# Side-chain requirements of a minibinder against a Burkholderia CsgH-like protein

The target was a CsgH-like domain-containing protein from Burkholderia, and the sequence used may represent a single domain of it.

Target sequence: MVGIHDLNAYFDIAASAGGVNIVPHVQAAAPVDVSYSLRITKTGGAGSASLTRSGESRLAGGEDRPLATMRLSVDSGDICKATLVLHVNGEHAEYSVDCNPQRASN

Starting minibinder, 70 residues: DYRTRVPFLTLKQMRGAEADIVREMRDAGASEATIRRFRRDFRRQLRAAERDEERNRDKGFPIAFPLPAQ

In silico complex, binder last:
Amino acid sequence: MVGIHDLNAYFDIAASAGGVNIVPHVQAAAPVDVSYSLRITKTGGAGSASLTRSGESRLAGGEDRPLATMRLSVDSGDICKATLVLHVNGEHAEYSVDCNPQRASN
Amino acid sequence: DYRTRVPFLTLKQMRGAEADIVREMRDAGASEATIRRFRRDFRRQLRAAERDEERNRDKGFPIAFPLPAQ
């Protein structure tokens, strides 16, 4: 039975022209049904924003699956956090990443 | 333009991953200095993950951590 520790997860983050594209990916070695919740929060001088996307996917064994594509504008002073929650067979885990590539230079 | 891939491991996955990652780094030609830096950073991340799990034990689910740069 595929459990949460059997999933390989990563974020693909691409930024250009003041925007960022955030795509969580998941992969498992054996077929499994996965559900997800992705929330992106941005806080900055222009105020706060919160975006959410959720869904379900049936993974084939070995399949690298993009779960969602989220796009938002991000300025250098904004705090951007993407939080993914994955559920599989009654287990879940949380994955969080800084989604502002310019914030590190502060 | 900027693009990156950020892989994540749960604490359980981290405890089993160091040797496999180091082997992959060596197969890709990483220097011993680079491997030592990675091992230090990985172990620091693992210790931080263990402290977080103790602090958050009552949540009942794991929090995954980004893999340190290689």

The site centred on the target strand running from Asn8 to Ala15, with His5 and Leu7 just before it and a second strand segment, Tyr95 to Val97, nearby. The first strand of the starting binder paired with the target through backbone hydrogen bonds at Ala9, Phe11, Ile13 and Ala15, while its first helix and loops made further contacts. All structures and binding changes described here were computed from predicted interfaces, and none was measured.

## 1. Y2T

Due to Y2T, the predicted interaction was greatly reinforced. Binder Tyr2, near the start of the first strand, had formed a backbone hydrogen bond with target Ala15 and rested against Ala15 and Pro101, whereas the smaller threonine only grazed Ala15. Elsewhere, binder Arg5 gained a salt bridge to target Asp12, and binder Phe61 and Pro62 lost their packing against target His92, His5 and Ala93. Removing the bulky ring may have let the strand settle more favourably, although the local contacts alone did not explain the gain. Y2T became the running best.

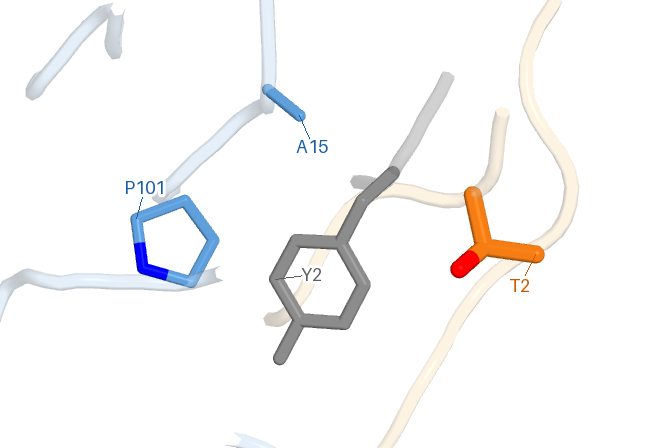
Y2T beside target Ala15 and Pro101, with the old side chain in gray, the new one in orange and target residues in blue. Each close-up shows one of several predicted models, with close polar atoms joined by dashes; only those that persist from model to model count as bonds in the text.

## 2. R5G

When assessed against the target, the R5G variant was predicted to bind far less strongly than the running best. Binder Arg5, in the middle of the pairing strand, had lain against target Tyr10 and formed the salt bridge with Asp12. With glycine there, the binder could not be placed reliably. Glycine offers nothing to cover an aromatic ring and makes a strand more flexible, and either effect could have contributed. Arg5 was retained.

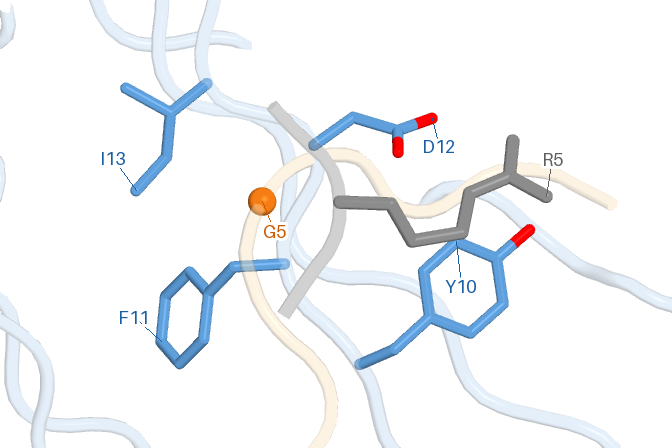
R5G laid onto the earlier design's pose, with target Tyr10, Phe11, Asp12 and Ile13.

## 3. G60R

Versus the running best, G60R bound better in the model. Binder Gly60, in a loop, had made no persistent contact with the target. Arginine hydrogen-bonded to the backbone of target His5 and Leu7, and binder Gln13 gained a hydrogen bond to target Asn8. The benefit need not have come from these bonds, since replacing a glycine can also restrain a loop. G60R was carried forward, making Y2T+G60R the running best.

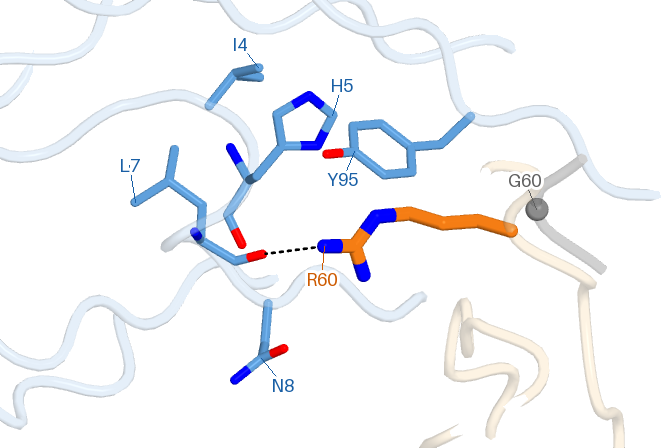
G60R with target Ile4, His5, Leu7, Asn8 and Tyr95.

## 4. P7K

By the model's reckoning, the P7K variant was about as good a binder as the running best. Binder Pro7, in the first strand, had only brushed target Ala9 and Tyr10. Lysine lay against Tyr10, as its long aliphatic stem allows, and binder Arg3 gained packing against target Asp12. However, the backbone hydrogen bond that binder Thr2 made with target Ala15 in the running best was lost. These changes may have cancelled out, and Pro7 was kept.

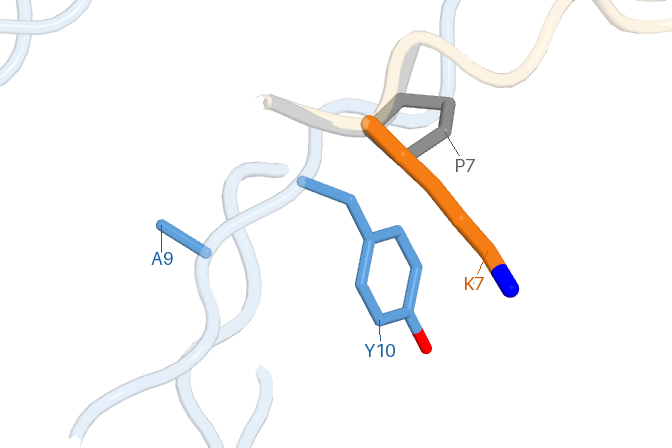
P7K beside target Ala9 and Tyr10.

## 5. A69V

The binder carrying A69V roughly matched the running best in predicted binding. Position 69 lay in the loop at the binder's C-terminus, where neither alanine nor valine made lasting contact with the target. The added hydrophobic surface apparently had no partner, and the substitution was not adopted.

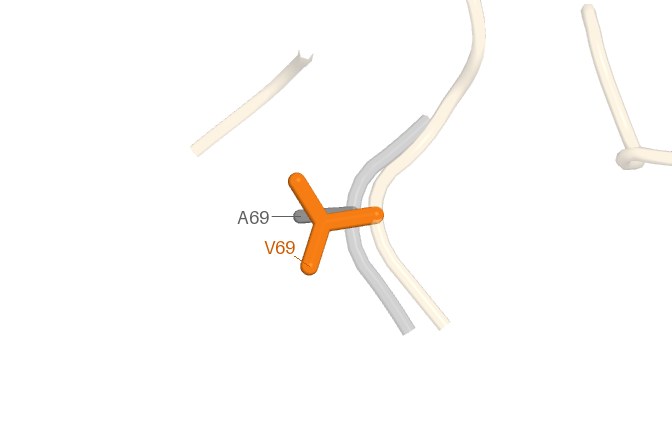
A69V, with no target residue close enough to be drawn.

## 6. T4V

With T4V, the modelled interaction was essentially undisturbed. Valine preserved the backbone hydrogen bond between binder position 4 and target Ile13 and added a contact with target Ser105. Threonine and valine are both β-branched and well suited to strands, so the result suggested that the hydroxyl was dispensable and the added contact of little value. Thr4 stayed in place.

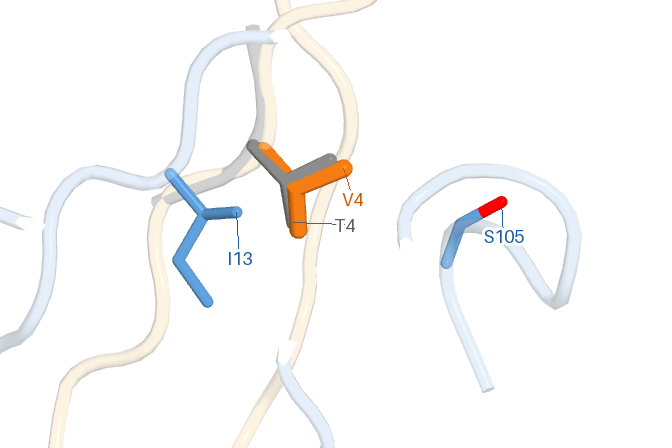
T4V with target Ile13 and Ser105.

## 7. R5H

On assessment, the R5H variant was predicted to bind less strongly than the running best. Histidine still lay against target Tyr10, but a hydrogen bond to Asp12 replaced the salt bridge, and binder Gln13 lost its bond to target Asn8. A short, rigid ring may fit beside Tyr10 and Asp12 less comfortably than a flexible arginine. Because shape and charge changed together, the loss could not be assigned to charge alone. The substitution was not kept.

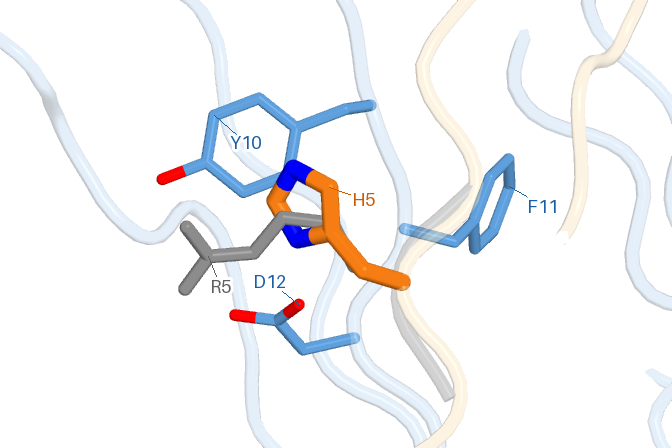
R5H with target Tyr10, Phe11 and Asp12.

## 8. F8L

Versus the running best, F8L was computed to bind worse. Binder Phe8, in the first strand, had spanned both target strand segments, contacting Phe11 on one and Tyr95, Ser96 and Val97 on the other. Leucine kept the backbone hydrogen bond to target Ala9 and nestled against Ala9, Phe11 and Tyr95, but no longer reached Ser96 or Val97. A new contact between binder Arg60 and target Tyr95 did not compensate. This largely hydrophobic patch seemed to favour the reach and flat face of an aromatic ring, and Phe8 was retained.

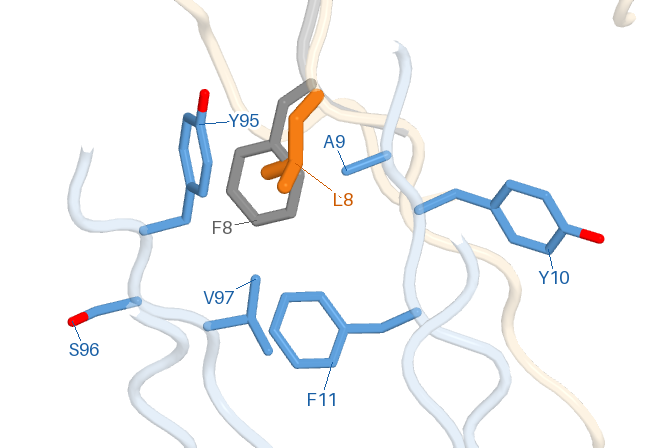
F8L among target Ala9, Tyr10, Phe11, Tyr95, Ser96 and Val97.

## 9. R60M

By the model's reckoning, the R60M variant bound about as well as the running best. Methionine in the binder loop gave up arginine's hydrogen bonds to the backbone of target His5 and Leu7 and leaned on Tyr95 instead. The bond from binder Gln13 to target Asn8 also disappeared. Either nonpolar packing made up for the polar contacts, or those contacts had contributed little. Arg60 remained.

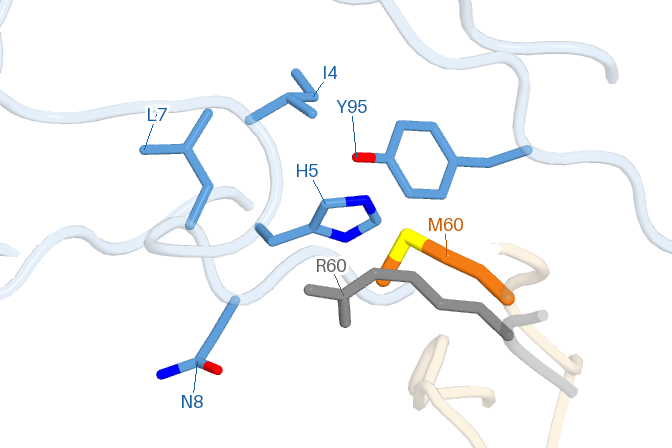
R60M with target Ile4, His5, Leu7, Asn8 and Tyr95.

## 10. R60A

Carrying R60A, the binder approximately matched the running best in computed binding. Alanine lost the bonds to target His5 and Leu7 and formed no stable contact in their place. Binder Phe8 gained packing against target Ala9, while binder Arg3 lost its packing against target Ala14. Since arginine, methionine and alanine fared alike, the earlier gain plausibly arose from removing glycine and its backbone freedom. The running best was unchanged.

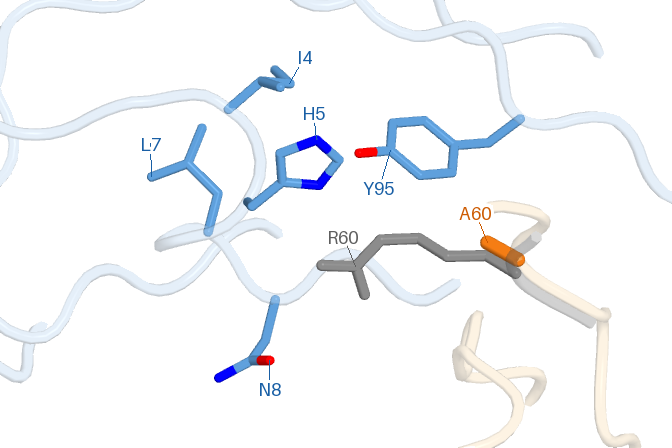
R60A with target Ile4, His5, Leu7, Asn8 and Tyr95.

## 11. T2E

T2E left the predicted interaction largely undisturbed. Glutamate lost the backbone hydrogen bond from binder Thr2 to target Ala15 and only skimmed Ala14 and Ala15, while binder Pro7 gained contact with target Tyr10. This end of the strand thus accepted dissimilar polar residues, which suggested that the absence of tyrosine mattered more than the presence of threonine. T2E was not carried forward.

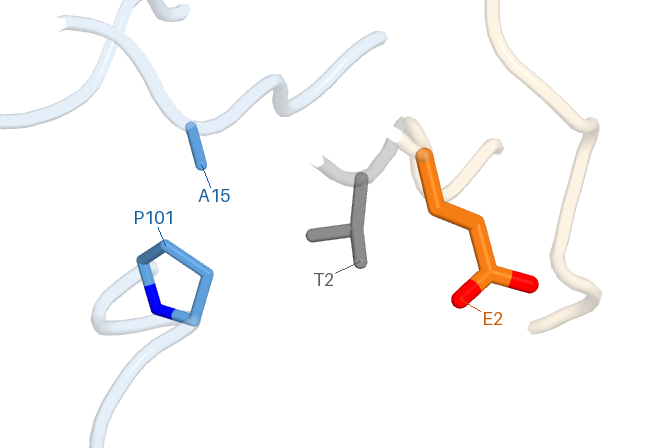
T2E beside target Ala15 and Pro101.

## 12. T4I

Assessed for binding, the T4I variant was predicted to hold the target about as strongly as the running best. Isoleucine maintained the binder's backbone hydrogen bond to target Ile13 and added no contact. As with valine, greater hydrophobicity brought no evident advantage, consistent with a position that acted mainly through its backbone. Thr4 was again kept.

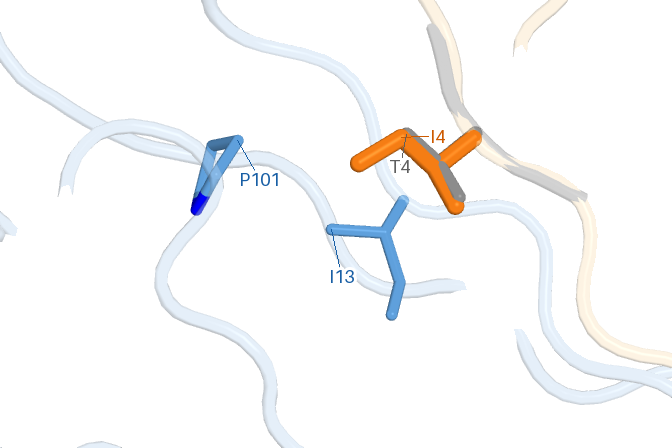
T4I with target Ile13 and Pro101.

## 13. V6T

Versus the running best, V6T bound about equally well in the model. Like binder Val6, threonine formed a backbone hydrogen bond with target Phe11 and sat against Val97. The two side chains have nearly the same shape, which probably allowed this strand position to accept a hydroxyl without losing its packing. Val6 remained.

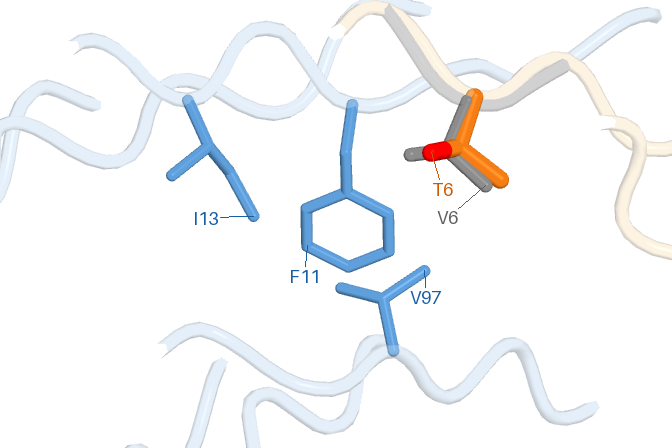
V6T with target Phe11, Ile13 and Val97.

## 14. R5D

By the model's reckoning, the R5D variant was a far weaker binder than the running best. Whereas binder Arg5 had engaged target Tyr10 and Asp12, the aspartate variant yielded no dependable bound arrangement from which to read contacts. A likely explanation was repulsion from the negatively charged Asp12, compounded by aspartate's poor suitability for strands and its small surface for covering Tyr10. The substitution was discarded.

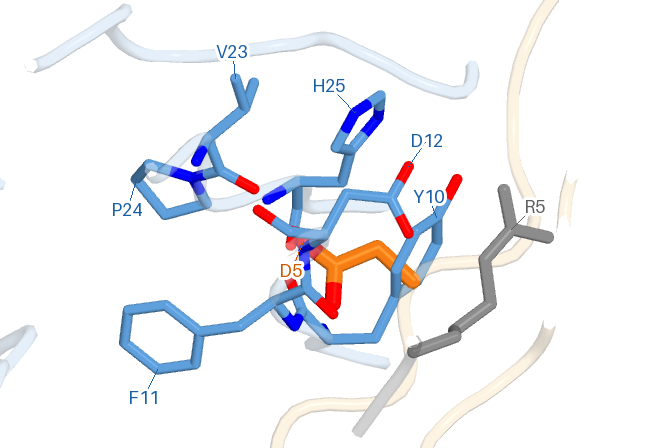
R5D laid onto the earlier design's pose, with target Tyr10, Phe11, Asp12, Val23, Pro24 and His25.

## 15. R5V

The binder carrying R5V roughly equalled the running best in predicted binding. Valine kept the contact with target Tyr10 but could form no salt bridge with Asp12, and binder Arg3 lost its packing against target Ala14. The salt bridge therefore appeared dispensable when a compact, strand-favouring side chain still lay against Tyr10. Arg5 stayed in the running best.

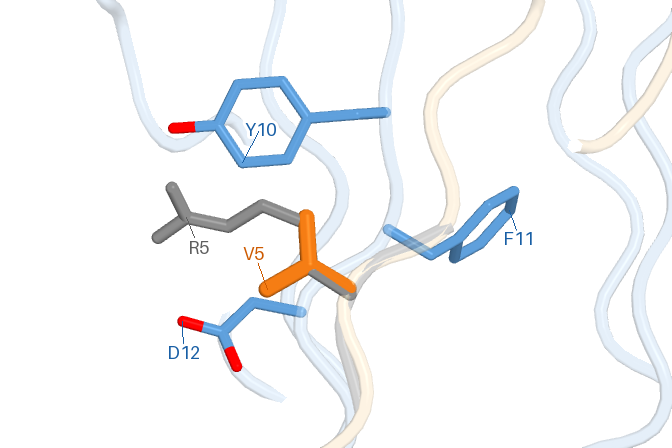
R5V with target Tyr10, Phe11 and Asp12.

## 16. D1V

After D1V, the computed interaction was effectively undisturbed. At the binder's N-terminus, aspartate and valine each made only glancing contact with target Ala15. The position was probably too peripheral for the exchange of a charged side chain for a hydrophobic one to matter, and Asp1 was kept.

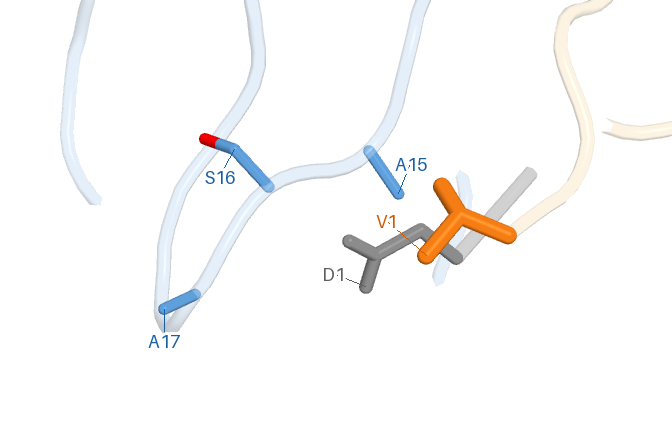
D1V near target Ala15, Ser16 and Ala17.

## 17. R5W

When its binding was assessed, the R5W variant was predicted to bind far less strongly than the running best. Tryptophan lay against target Tyr10 and Asp12 and replaced arginine's salt bridge with a hydrogen bond to Asp12, while binder Arg3 lost its packing against target Ala14. These contacts did not explain so large a decline, since the valine variant had tolerated the same losses. Together with histidine, the result suggested that rigid aromatic rings fitted poorly here. R5W was not adopted.

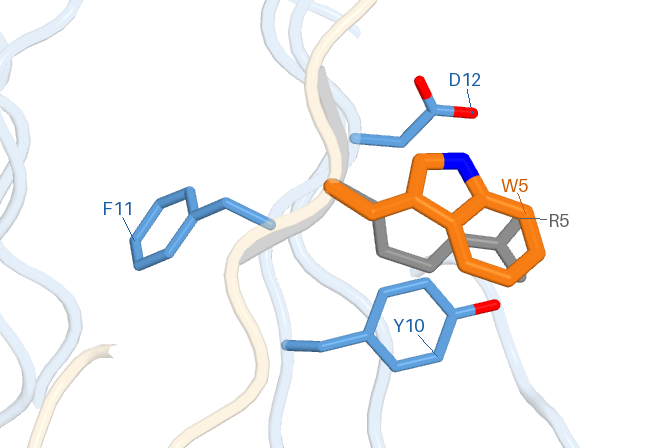
R5W with target Tyr10, Phe11 and Asp12.

## The final design and the preferences of the target

The best design overall was Y2T+G60R, which had a confidently modelled interface and was predicted to bind far better than the starting design.

Final sequence: DTRTRVPFLTLKQMRGAEADIVREMRDAGASEATIRRFRRDFRRQLRAAERDEERNRDKRFPIAFPLPAQ

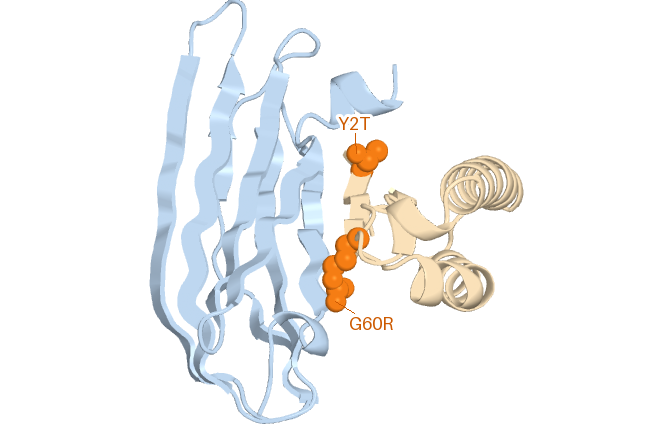
The whole final complex, with the target in pale blue, the binder in pale orange and the side chains changed by Y2T+G60R as orange spheres.

The predictions favoured a binder that paired a strand with the target, joining the backbone at binder positions 2, 4, 6 and 8 to target Ala15, Ile13, Phe11 and Ala9, respectively. At binder position 8, phenylalanine reached from target Phe11 across to Val97 and was preferred to leucine. Binder position 5 was best served by a non-aromatic side chain against target Tyr10, either arginine, which also paired with Asp12, or compact valine. Glycine, aspartate and tryptophan were strongly disfavoured there, and histidine less severely so.

Binder positions 4 and 6 accepted each β-branched residue tried, and the substitutions at positions 1, 7 and 69 made little difference. Finally, the predictions favoured avoiding tyrosine at binder position 2, where threonine or glutamate served, and avoiding glycine at position 60, where arginine, methionine and alanine were about equally suitable.